User: The target is 8-oxo-dGTP diphosphatase from Brevibacterium.

Target sequence: MSSEGPASARDSRPPEEHLRQQRRTGDGWVETPQGRFWGLFGAAGLLIHDPDRGVLLQHRAVWSAQGGTWGIPGGALDEGETPKQGAIRECWEETGVPGPNGEGITVIGEYRVDKDGWAYTTVITQVTQRLEAHVADAESIELRWVPLGAVADYELHPGFAAAWPELLQVLRQHAAE

Starting binder: QSAGGNVSPAELMELYFDLMALYKKAKRAHRLGRAPAELIRAFEEAVQRVARADKNPSPDDIRNLRFVRELLAALLAQ

Advisor: All structures and outcomes here are computed predictions, so real binding may differ.

User: What do the binder edits Y23E and R28Q do?

Advisor: Y23 hydrogen-bonds to the backbone of target A138, while R28 forms salt bridges with target D27, D78 and E90. Predicted affinity falls sharply, and no reliable pose emerges. Removing a positive charge and adding a negative one probably suits this acidic surface poorly.

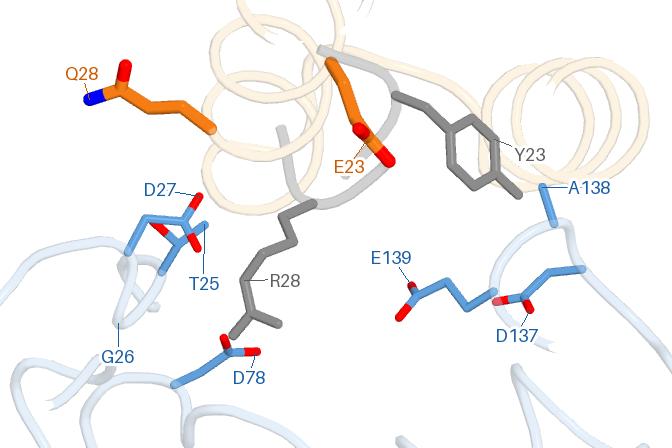
Y23E and R28Q on the earlier pose near target D27, D78 and A138, with old side chains gray, new ones orange and target residues blue. Each close-up shows one of several predicted models, with close polar atoms joined by dashes; the text goes by what most predictions agree on, which may be fewer bonds.

User: What about K24Q with R31D?

Advisor: K24 rests against target E139, and R31 pairs with target D78 and E93. There is a large fall in predicted affinity, with no dependable placement. Those acids may repel the new aspartate.

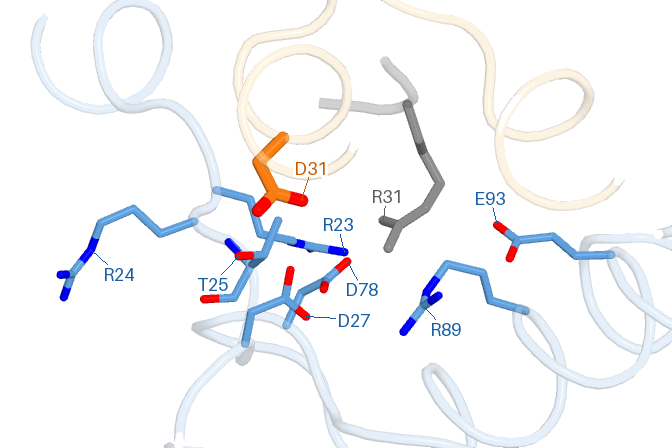
R31D on the earlier pose, near target D78, R89 and E93.

User: And R28M with L32M?

Advisor: Both original residues touch target T25, and R28 also has its salt bridges. Predicted affinity falls. The methionines keep contact with T25, but the bridges and a hydrogen bond to the target's A76 backbone vanish, suggesting that packing cannot replace them.

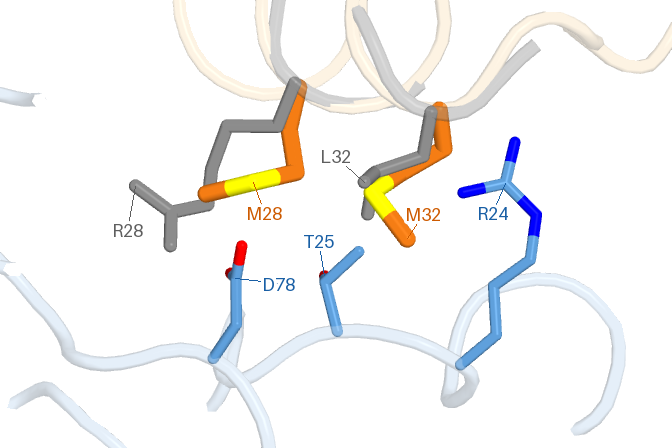
R28M and L32M near target T25 and D78, with the old binder overlaid on the new pose.

User: How do Y23Q and R28K fare?

Advisor: Y23 lies against target A138, and R28 reaches the acidic cluster. Predicted affinity falls steeply, leaving the pose uncertain. Charge is preserved, so the tyrosine ring, arginine's broader hydrogen bonding or both probably matter.

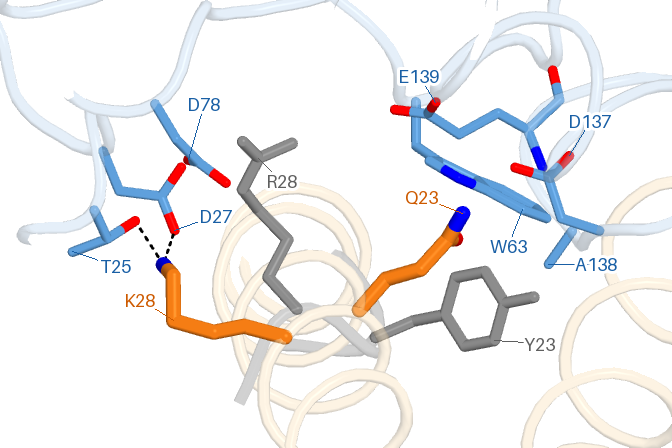
R28K and Y23Q near target D27, D78 and A138.

User: What happens with K24L, R28M and F67L?

Advisor: K24 touches target E139, R28 bridges the acids, and F67 covers target V135 through A138. Predicted affinity falls far, and the binder finds no convincing position. R28M cost less alongside L32M, so the leucines may add to the damage.

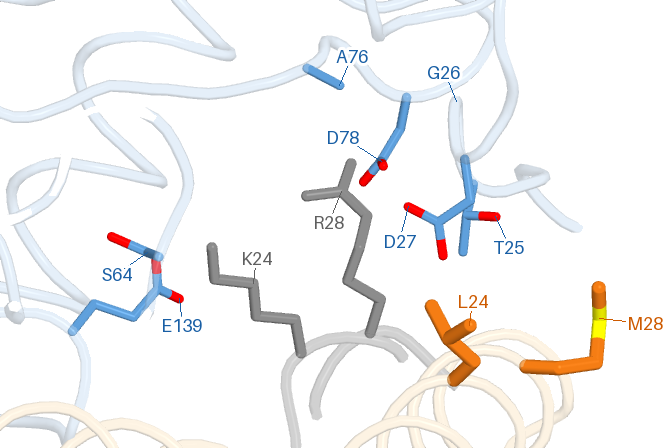
R28M and K24L on the earlier pose, near target D27, D78 and E139.

User: What about K25Q and A37P?

Advisor: K25 grazes target D27, while A37, in helix 2, has no lasting contact. Predicted affinity rises, making this design the incumbent, the base for further edits. Q25 still only grazes D27 and P37 has no steady partner, so neither explains the gain directly. Elsewhere, binder R28 now presses against target A76, and binder R34 hydrogen-bonds to target Q21's backbone.

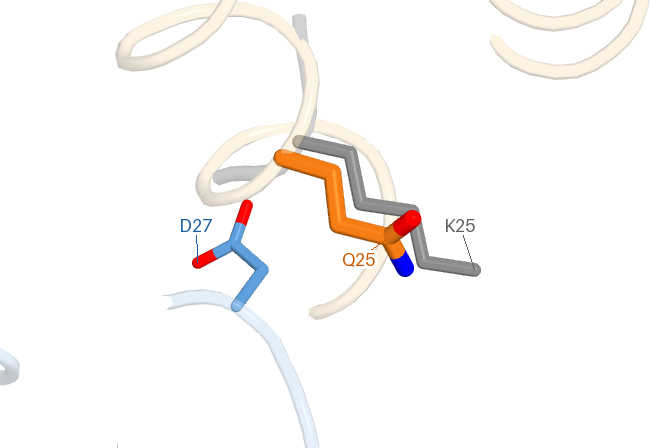
K25Q beside target D27.

User: And F17K, K24I and N64A?

Advisor: F17 touches target W63, K24 meets target E139 near the positive R60, and N64 touches target A138. With a rise in predicted affinity, all three edits join the incumbent. Each keeps its packing partner, and A64 also reaches W63. A snugger fit there or less repulsion from R60 could be responsible.

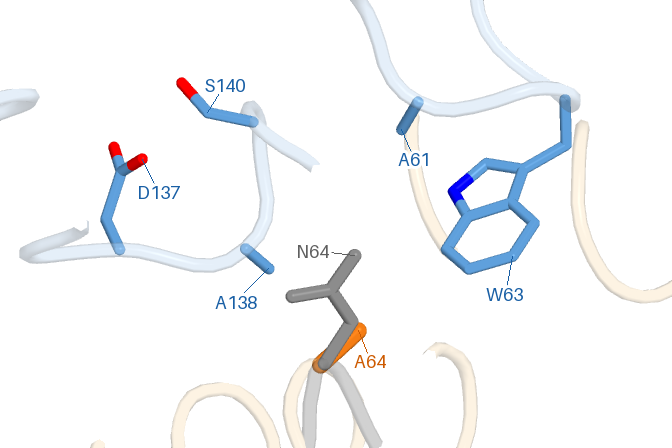
N64A near target W63 and A138.

User: What do M20A and R34N do?

Advisor: M20 nestles against target W63, A138 and E139, while loop residue R34 hydrogen-bonds to the target backbone at R20, Q21 and R23. Predicted affinity falls heavily, with no trustworthy pose. Alanine may leave a cavity, though the loop edit could contribute.

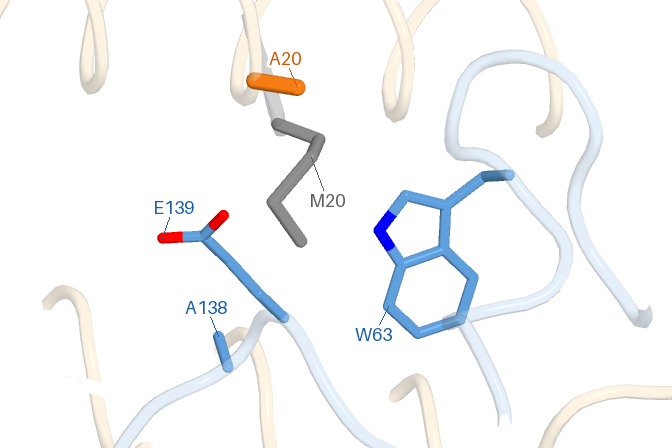
M20A on the earlier pose, near target W63, A138 and E139.

User: How about D18R, I24R and A51L?

Advisor: Only I24 has a steady partner, target E139. The design suffers a large fall in predicted affinity. Binder R24 gains a salt bridge to E139, but the pose shifts and binder M20 loses target W63 and A138. That lost packing may outweigh the bridge.

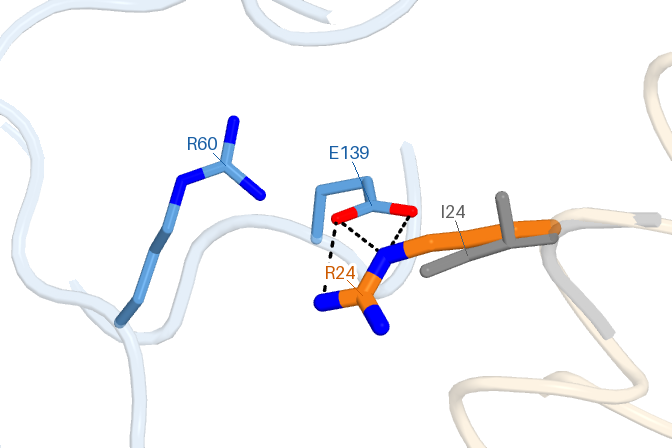
I24R near target R60 and E139.

User: What follows from R34K and A42E?

Advisor: R34 holds the target backbone around Q21, and A42, in helix 2, has no regular contact. Predicted affinity rises, and this design becomes the incumbent. K34 merely brushes target R24, but E42 forms a salt bridge with target R20, plausibly more than repaying the lost hydrogen bonds.

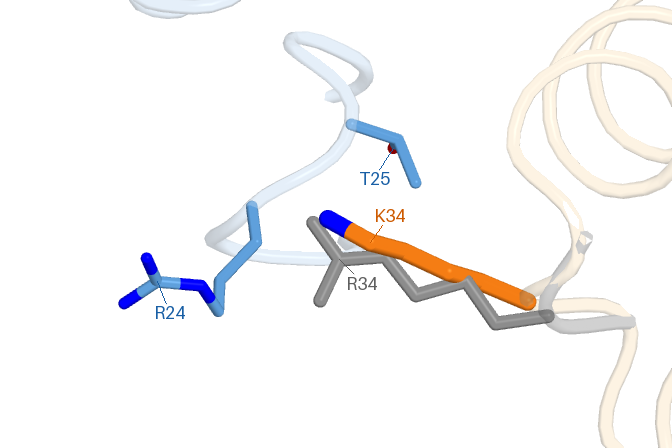
R34K near target R24 and T25, with the old binder overlaid on the new pose.

User: And A29I with R31Y?

Advisor: A29 skims target Q22, and R31 bridges target D78 and E93. Predicted affinity falls greatly, and the placement is unresolved. Tyrosine cannot replace those salt bridges, which is a likely cause, although isoleucine's bulk may also matter.

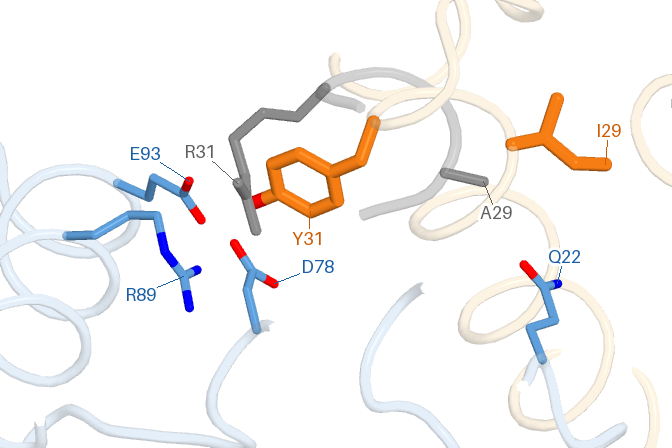
R31Y and A29I on the earlier pose, near target Q22, D78 and E93.

User: What about E14Q, K27E and R31Y?

Advisor: E14 has no stable contact, K27 pairs with target E93, D137 and E139, and R31 with target D78 and E93. The fall in predicted affinity is severe, with no credible pose. Both positive anchors are gone, and the acids probably repel binder E27.

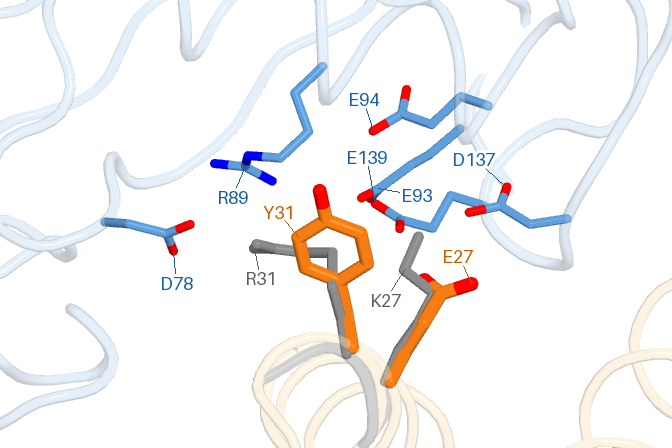
R31Y and K27E on the earlier pose, near target D78, E93, D137 and E139.

User: How do Y16F and F67L fare?

Advisor: Y16 leans on target W63, and F67, in helix 3, spans target V135 through A138. Predicted affinity falls far below the incumbent's. F16 keeps W63, but L67 misses V135. Leucine may be too small for this stretch, though the lost tyrosine hydroxyl could also count.

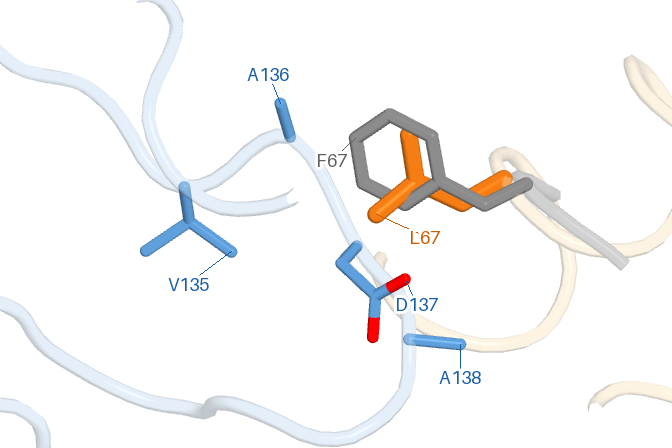
F67L beside target V135 through A138.

User: And F67L with Y23A?

Advisor: Both rings touch target A138, with Y23 bonding to its backbone and F67 extending to V135. Predicted affinity again falls sharply. The binder shifts, A23 has no steady contact, and L67 keeps only target A136 and D137. The rings probably brace this loop together.

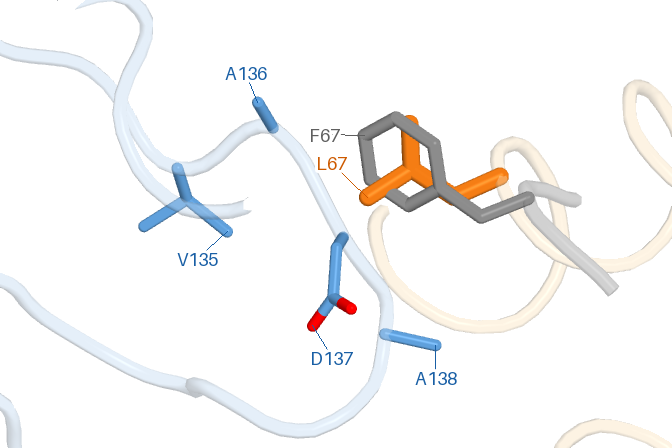
F67L with target V135, A136, D137 and A138.

User: What do M13F, Y16W and F67L do?

Advisor: M13 touches target V62 and W63, Y16 also meets W63, and F67 lines the target's V135 loop. Predicted affinity falls a long way. F13 and W16 keep their partners, while L67 loses target V135 and A136. Every design with F67L fares much worse, which implicates it, although it never appears alone.

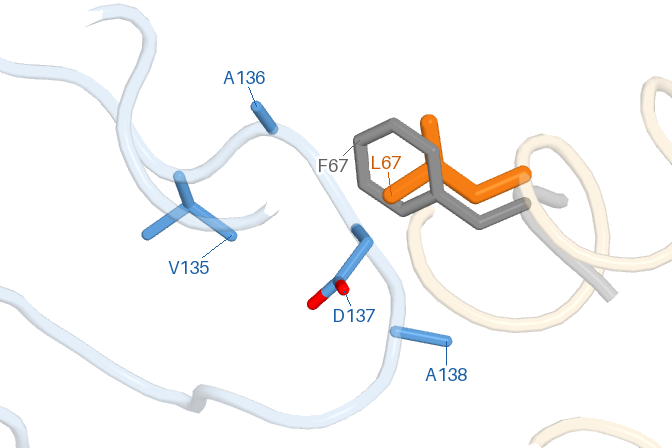
F67L alongside the target loop from V135 to A138.

User: Which design is best overall?

Advisor: The incumbent, carrying F17K, K24I, K25Q, R34K, A37P, A42E and N64A, has a predicted affinity far above the start and a confidently modelled interface.

Final binder: QSAGGNVSPAELMELYKDLMALYIQAKRAHRLGKAPPELIREFEEAVQRVARADKNPSPDDIRALRFVRELLAALLAQ

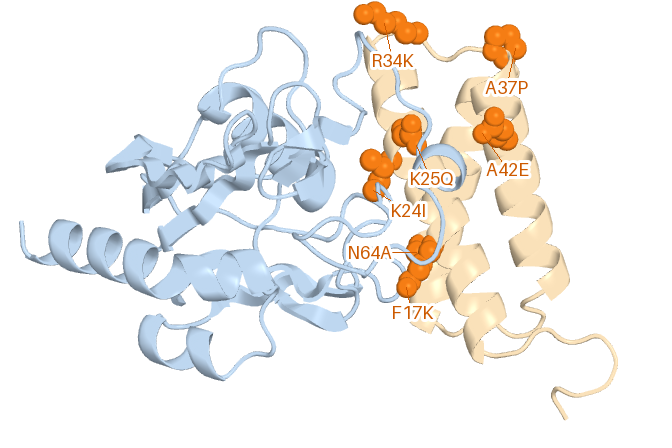
The final complex, with the target pale blue, the binder pale orange and side chains that differ from the start as orange spheres.

User: What does this target want from a binder?

Advisor: The predictions favor positive side chains along binder helix 1, with K27, R28 and R31 facing the target's acids. They also favor aromatic rings at binder Y23 and F67 against the target loop around A138, and a substantial nonpolar side chain at binder M20, which joins M13 and Y16 against target W63.

Binder I24, a small A64 and an acidic E42 opposite target R20 accompany gains, though grouped edits leave individual credit uncertain. The predictions argue against neutralizing or reversing the positive anchors, shrinking binder positions 20, 23 or 67, and gaining a salt bridge at the expense of central packing.